User: The target is an AMP-binding enzyme from Burkholderiales, possibly just one domain: SNIYPREVEEKVLAHPAIAEAVVLGVPDPVWGEVGVMVCVLRPGETLEEEALLAWLGSRMARYKLPRQVFFWDALPRSGYGKITKKLVREALRERGCLAPA

The starting binder is a nanobody: EVQLVESGGGLVQAGGSLRLSCAASGSTSRFSYRRWYRQAPGKQRELVASIDRYGDTAYVDSVKGRFTISRDNAENTLYLQMNSLKPEDTAVYYCWDQVSGRNSEPYWGQGTQVTVSS

In silico complex, binder last:
């Protein structure tokens, strides 16, 4: 697998415009698994996907970069207030963000 | 709003070739993740080929070596070169694109019919 969630999350959270980020793998018929990143920007910030990926690309190898990036207003949380990859995956599916199998 | 229009489909004999195009119109956008799908009568829509934002390509086994996905980012156009066509390639072919930005919903084209006669 070419999915490096922890490393990518740690790097992207160093970006001054990023408040929260989750990286997860999503099954794919031809790639096996693709990396998807969901980011929440800090209030008042703007950031284009291409600018973020260029910034990350200067800080890590290209093959580790996610293939899809989304910017949401908030990440879903459990009843205990925690962000989990299961909740984020469910939210991606509900929003139609995942490529059809 | 981005609109995707496929073209290049048609009727071709087995062994022949076709080149499909998917032109994007509307606001200028950078596509992050692009794919071709196809749907044969009575079947589920299936993935054919993918090209990511970095230019890396991948194919389902049934088309490897016969189909080539490519793009022209300056023209906002996605291509599928289909060689050595077989009757089982008969389907409506759809492009699918994920556009960068806060609008996270992907776009589908309306499809172009490919018919391969024996």

Where do they meet?

Model: The site spans the target's loop around Trp31, a helix bearing Glu49 and Glu50, the stretch from Arg62 through the Gln68–Phe71 strand, and the tail around Pro100. All three CDRs and some framework residues take part. Numbering is sequential along each chain, with no antibody scheme. Structures and effects alike come from computer prediction, and none is confirmed by experiment. Each mutant is compared with the template, the best design so far.

User: What do you predict for the binder mutations Arg53→Pro and Pro106→Gln together?

Model: Probably stronger engagement, so this becomes the template. In CDR3, Pro106 only grazes the target, whereas Gln106 hydrogen-bonds to the backbone of target Gly96 and Leu98. In CDR2, Pro53 rests on target Arg67 but gives up salt bridges to Glu49 and Glu50. The new hydrogen bonds may outweigh that loss, though neither mutation is tested alone here.

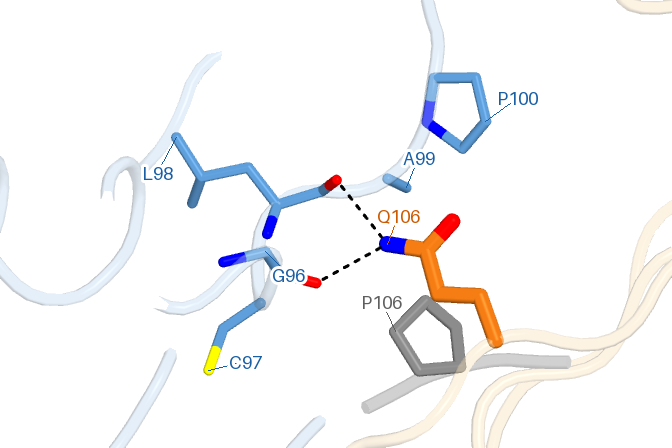
Pro106→Gln beside target Gly96 to Pro100, with the old side chain gray, the new one orange and target residues blue. In every panel, a dashed line is a polar contact in that particular model; the description keeps to bonds found in a majority of the models.

User: Is the Arg102→Tyr mutant expected to bind more tightly than the template?

Model: Yes, more tightly by prediction, and it is kept. In CDR3, Arg102 lies against target Phe71. Tyrosine also reaches target Leu41 and Leu47 and hydrogen-bonds to the latter's backbone. A ring with a polar tip plausibly suits this greasy patch.

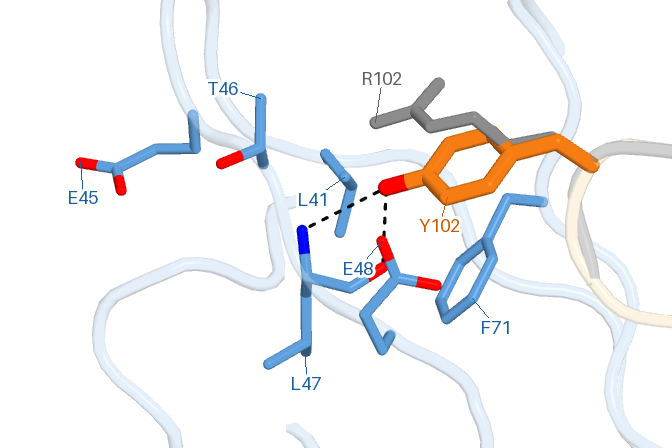
Arg102→Tyr near target Leu41, Leu47 and Phe71.

User: Would Gly101→Leu with Gln106→Tyr be predicted to bind weaker or stronger?

Model: Much weaker, the prediction suggests, so the template stays. No reliable bound arrangement emerges, leaving no new contacts to read. In the template, CDR3's Gly101 pairs backbone to backbone with target Val69 and Phe71, and Gln106 bonds to the tail. Added bulk could disrupt either.

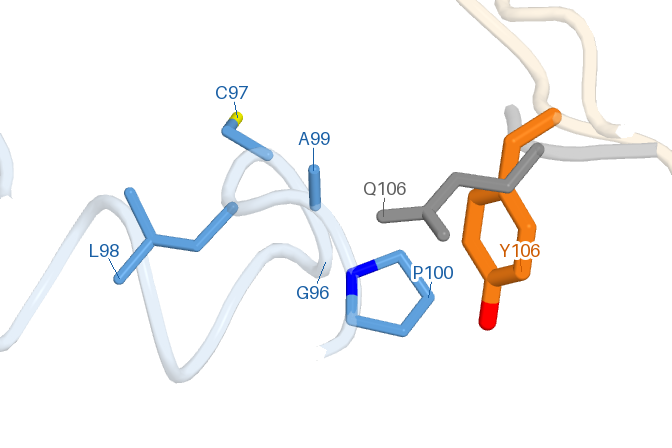
Gln106→Tyr laid onto the template's pose, beside target Gly96 to Pro100.

User: Is Pro53→Arg favourable or unfavourable?

Model: Favourable in the prediction, and it enters the template. Proline by now scarcely meets target Arg67. The restored arginine bonds to that residue's backbone, lies against the target's Leu53 and regains salt bridges to Glu49 and Glu50. Positive charge seems to suit this acidic helix, which suggests the earlier gain came from Gln106.

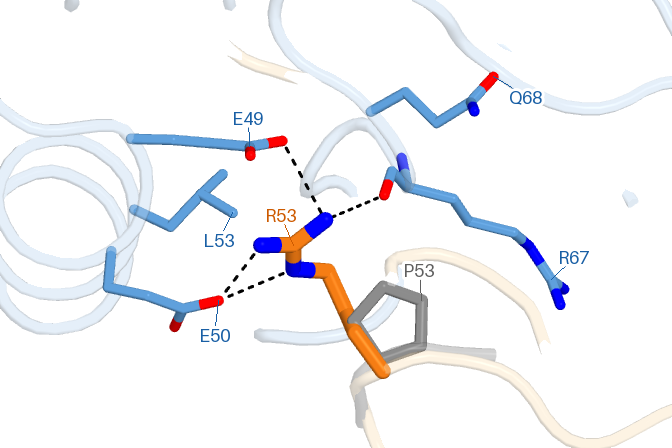
Pro53→Arg near target Glu49, Glu50, Leu53 and Arg67.

User: Can Ser104→Pro be expected to out-bind the template?

Model: No, it is predicted to tie, and serine stays. Both side chains sit against target Phe70 and Cys97 at this CDR3 position. Proline lacks serine's hydrogen bond to the backbone of target Arg95, so that bond appears dispensable.

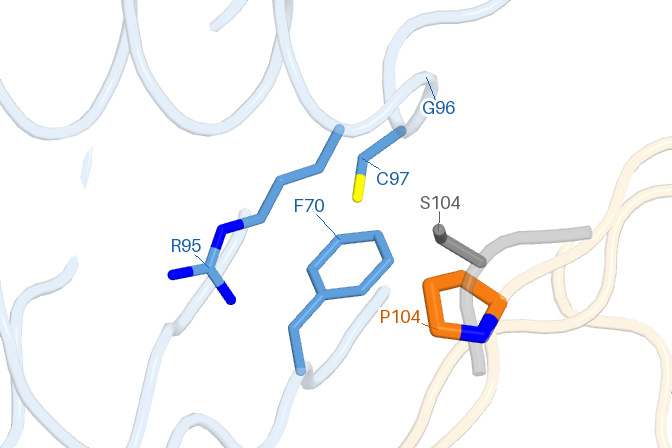
Ser104→Pro near target Phe70, Arg95 and Cys97.

User: How would you classify binding with Ser50→Asn, Asp56→Asn and Tyr102→Trp?

Model: Decreased, as modelled, and none is kept. In CDR2, Asn50 loses serine's close fit to target Trp31, while neutral Asn56 touches that ring but forfeits the salt bridge to target Arg62. Trp102 keeps most of tyrosine's contacts, except the packing on target Leu47. Any of these losses could contribute.

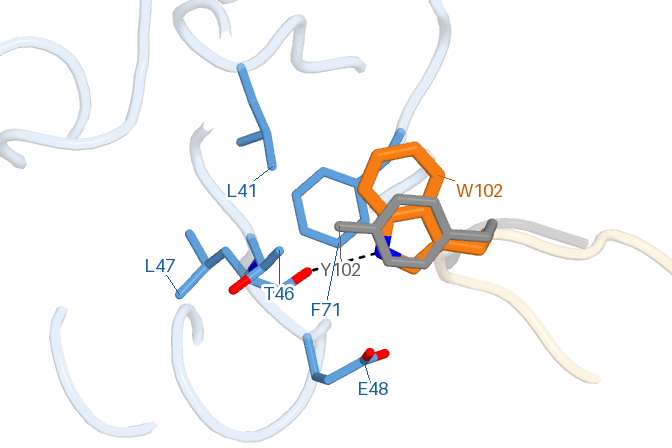
Tyr102→Trp near target Leu41, Leu47 and Phe71.

User: What are Tyr33→Phe, Arg35→Asn and Val99→Thr predicted to do to engagement?

Model: Probably strengthen it, and all three join the template. In CDR1, Phe33 keeps tyrosine's contacts with target Trp31, Arg67 and Gln68 and adds Val34, perhaps settling better without the hydroxyl. Asn35 gives up a salt bridge to target Asp28 and finds no lasting partner. CDR3's Thr99, like valine, only brushes target Phe70. The credit cannot be divided.

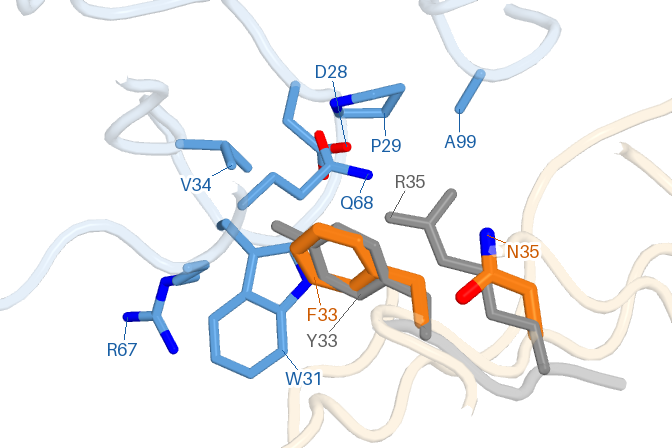
Tyr33→Phe and Arg35→Asn near target Asp28, Trp31, Val34, Arg67 and Gln68.

User: Is Tyr54→Gln with Ser104→Ala expected to bind more tightly?

Model: No, less tightly by prediction, so both are dropped. CDR2's Tyr54 spreads over target Arg62, Leu65 and Arg67 and bonds to the backbone of Pro66; glutamine retains only Arg62. Ala104 keeps its packing but loses serine's bond, now to target Gly96. Since proline is tolerated there, the missing ring is the likelier cause.

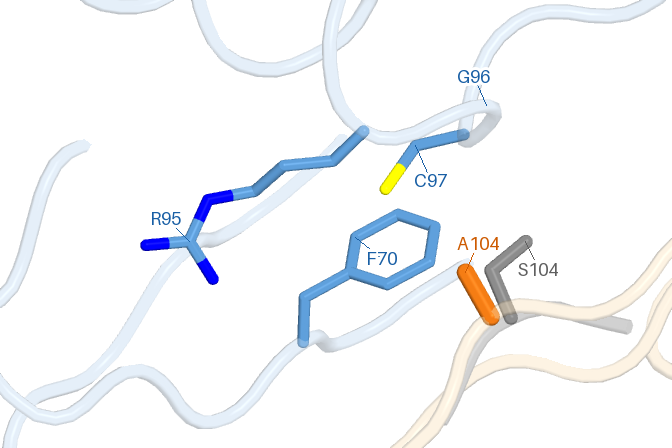
Ser104→Ala near target Phe70, Gly96 and Cys97.

User: Would Tyr102→Arg be expected to bind weaker or stronger?

Model: Probably neither; the two are predicted to be roughly equal, and tyrosine stays. Arginine only skims target Leu41 and Phe71 and loses the bond to Leu47's backbone. The contacts do not explain the tie. Tyrosine's earlier advantage may depend on the rest of the binder, which has since changed.

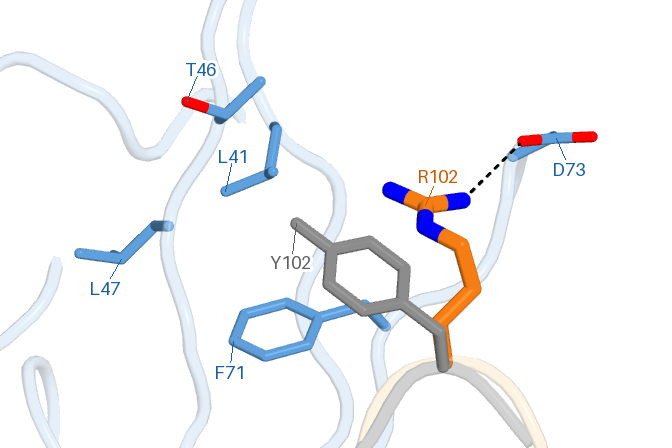
Tyr102→Arg near target Leu41, Leu47, Phe71 and Asp73.

User: Is Ser100→Ile favourable or unfavourable?

Model: Strongly unfavourable in the prediction, and it is discarded. CDR3's Ser100 hydrogen-bonds to target Glu49 and nestles against Gln68 and Phe70. Isoleucine merely presses on the glutamate, and binder Arg53 loses its bond to target Arg67. This spot seems to need something small and polar.

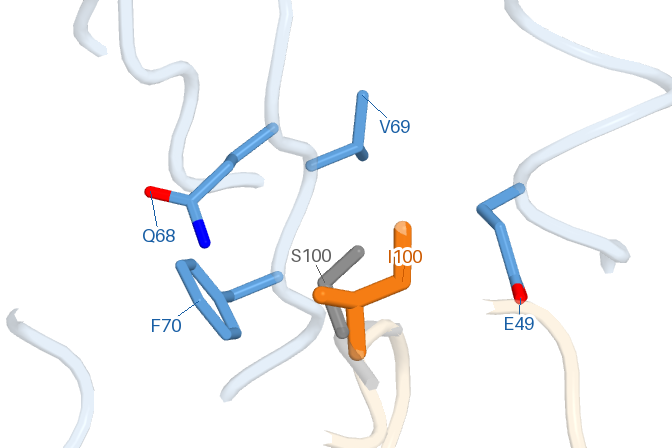
Ser100→Ile near target Glu49, Gln68 and Phe70.

User: Can Phe33→Gln with Ala58→Tyr be expected to out-bind the template?

Model: No, it is predicted to fall far short and is set aside. Gln33 abandons the ring's packing, only grazing target Asp28 and Val30. In CDR2, Tyr58 touches target Val30 and Trp31, as alanine does, while binder Ser50 loses its hold on Trp31. The lost ring, crowding by tyrosine, or both could be responsible.

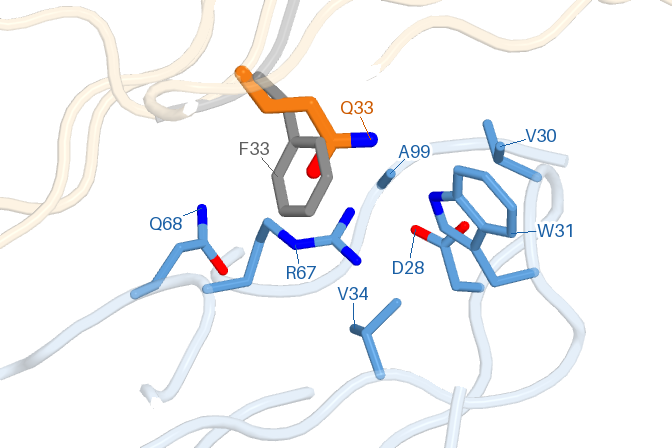
Phe33→Gln near target Asp28, Val30, Trp31, Val34, Arg67 and Gln68.

User: How would you classify binding with Phe33→Tyr, Arg53→Glu and Asp56→Ile?

Model: Greatly decreased, as computed, so the template holds. Tyr33 bonds to target Asp28 but leaves Trp31 and Val34. Glu53 replaces two salt bridges with a negative charge beside target Glu49. Ile56 still touches target Trp31 but cannot pair with Arg62. Earlier templates accommodate Tyr33, so the charge changes are the likelier causes.

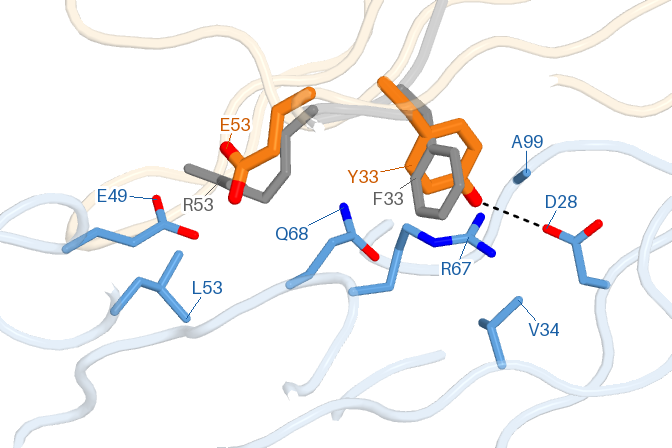
Phe33→Tyr and Arg53→Glu near target Asp28, Val34, Glu49 and Arg67.

User: What do you predict for Ile51→Trp, Gly101→Tyr and Ser104→His?

Model: Probably weaker engagement, and none is carried forward. CDR2's Ile51 hardly touches target Trp31, and tryptophan finds no stable contact. Tyr101 loses glycine's backbone bonds to target Glu49, Val69 and Phe71. His104 leaves target Gly96 and Cys97 to bond with Glu49 and Val69. This suggests a displaced CDR3, though no mutation is isolated.

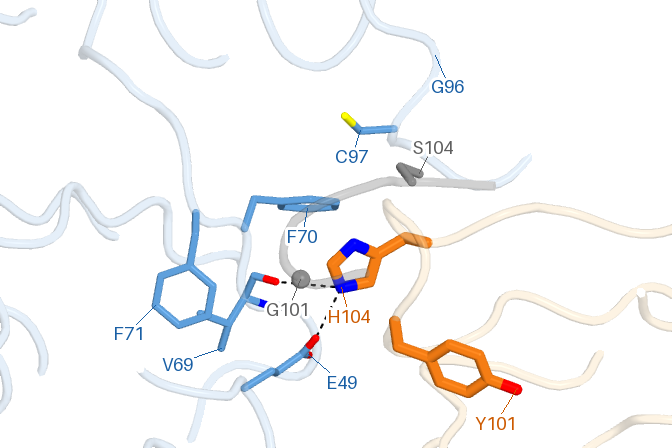
Ser104→His and Gly101→Tyr near target Glu49, Val69 to Phe71, Gly96 and Cys97.

User: Is Asp52→Leu expected to bind more tightly?

Model: No, far less tightly by prediction, so aspartate stays. CDR2's Asp52 lies against target Trp31 and forms a salt bridge with Arg67. Leucine, similar in size, touches both but has no charge. Binder Asp56 picks up a bridge to Arg67, apparently without compensating, so the charge's placement seems to matter.

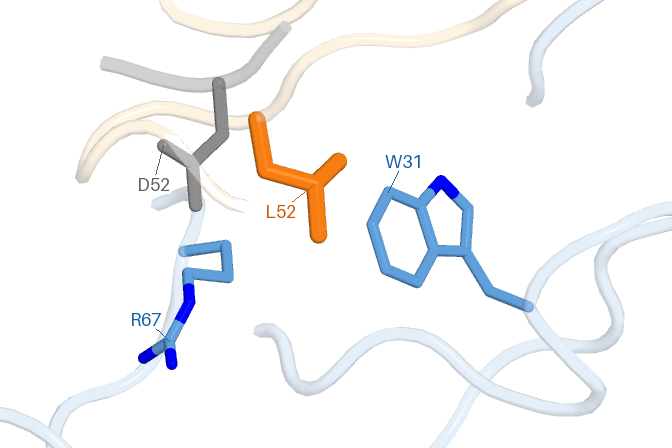
Asp52→Leu near target Trp31 and Arg67.

User: Would Thr57→Val be predicted to bind weaker or stronger?

Model: Probably neither; it is modelled as about equal, and threonine stays. This CDR2 residue is at the fringe of target Trp31, and swapping its hydroxyl for a methyl leaves that faint contact as it is.

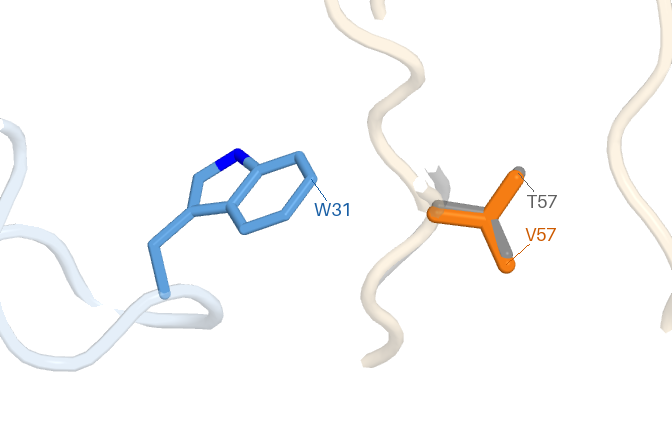
Thr57→Val near target Trp31.

User: Is Thr57→Gln favourable or unfavourable?

Model: Neither; it looks neutral in the prediction and is not adopted. The longer polar side chain still only brushes target Trp31, suggesting this position contributes little.

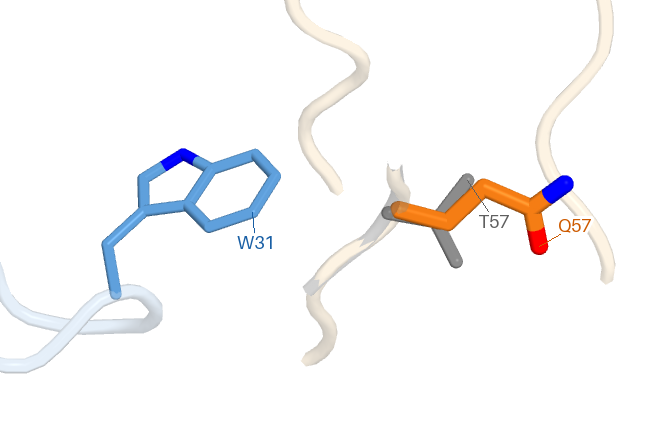
Thr57→Gln near target Trp31.

User: Can Tyr54→Trp with Gly101→Ala be expected to out-bind the template?

Model: No, it is predicted to fall short, and the template stands. Trp54 preserves tyrosine's packing but loses the bond to target Pro66. Ala101 touches target Glu49 and Phe71 but loses glycine's backbone bonds. Even a methyl may hold the loop off the strand, although either mutation could carry the cost.

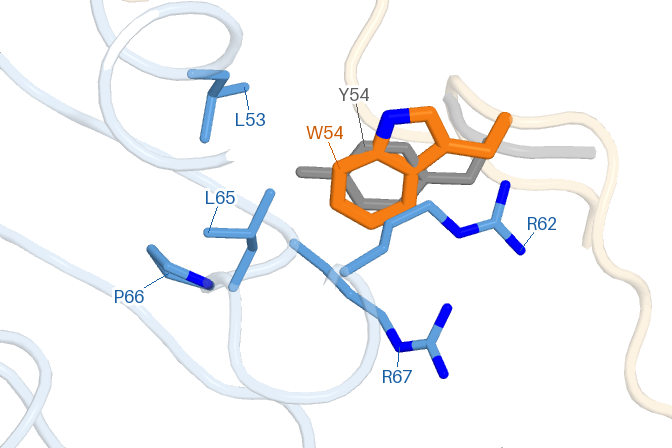
Tyr54→Trp near target Arg62, Leu65, Pro66 and Arg67.

User: How would you classify binding with Ser104→Gly?

Model: Decreased, as modelled, so serine remains. Glycine barely reaches target Phe70 and loses both Cys97 and the bond to Gly96. Given proline's tie, lost packing or extra loop flexibility is a likelier explanation than the missing hydroxyl.

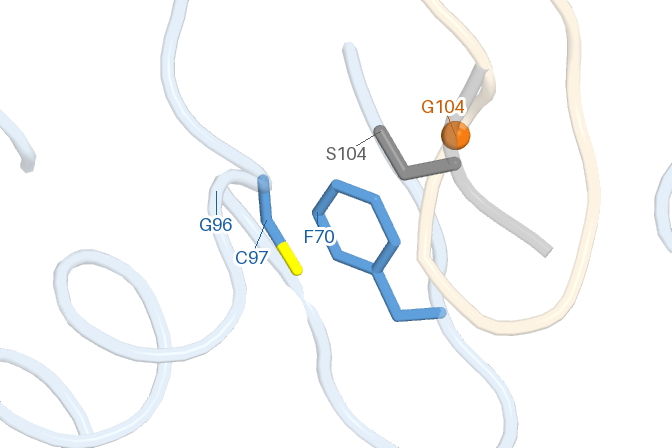
Ser104→Gly near target Phe70, Gly96 and Cys97.

User: Which design is best overall?

Model: The current template, which differs from the start by Tyr33→Phe, Arg35→Asn, Val99→Thr, Arg102→Tyr and Pro106→Gln. It is predicted to bind far better, with a confidently modelled interface.

Its sequence is: EVQLVESGGGLVQAGGSLRLSCAASGSTSRFSFRNWYRQAPGKQRELVASIDRYGDTAYVDSVKGRFTISRDNAENTLYLQMNSLKPEDTAVYYCWDQTSGYNSEQYWGQGTQVTVSS

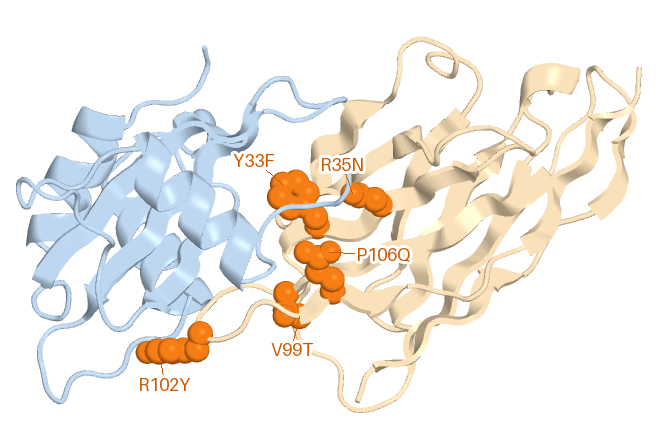
The final complex, target pale blue and binder pale orange, with side chains that differ from the start as orange spheres.

User: What does this target want from a binder?

Model: The predictions favour matched charges in CDR2: Arg53 facing the target's Glu49 and Glu50, Asp52 facing its Arg67 and, less certainly, Asp56 facing its Arg62. They also favour rings nearby, with Phe33 against target Trp31 and Val34, and Tyr54 across Arg62 and Leu65, though that evidence comes from combined mutations.

In CDR3, they favour a small, polar Ser100 and a Gly101 whose backbone can pair with the target's strand. Position 104 does well with serine or proline against target Phe70, and Gln106 supplies hydrogen bonds to the tail. Tyr102 suits the hydrophobic patch, although arginine can match it. Binder position 57 is tolerant.

The changes to avoid are leucine at 52, isoleucine at 100 and glycine at 104, each predicted to weaken binding on its own. Negative charge at 53 and any side chain at 101 also look risky, appearing only in mutants predicted to bind less well.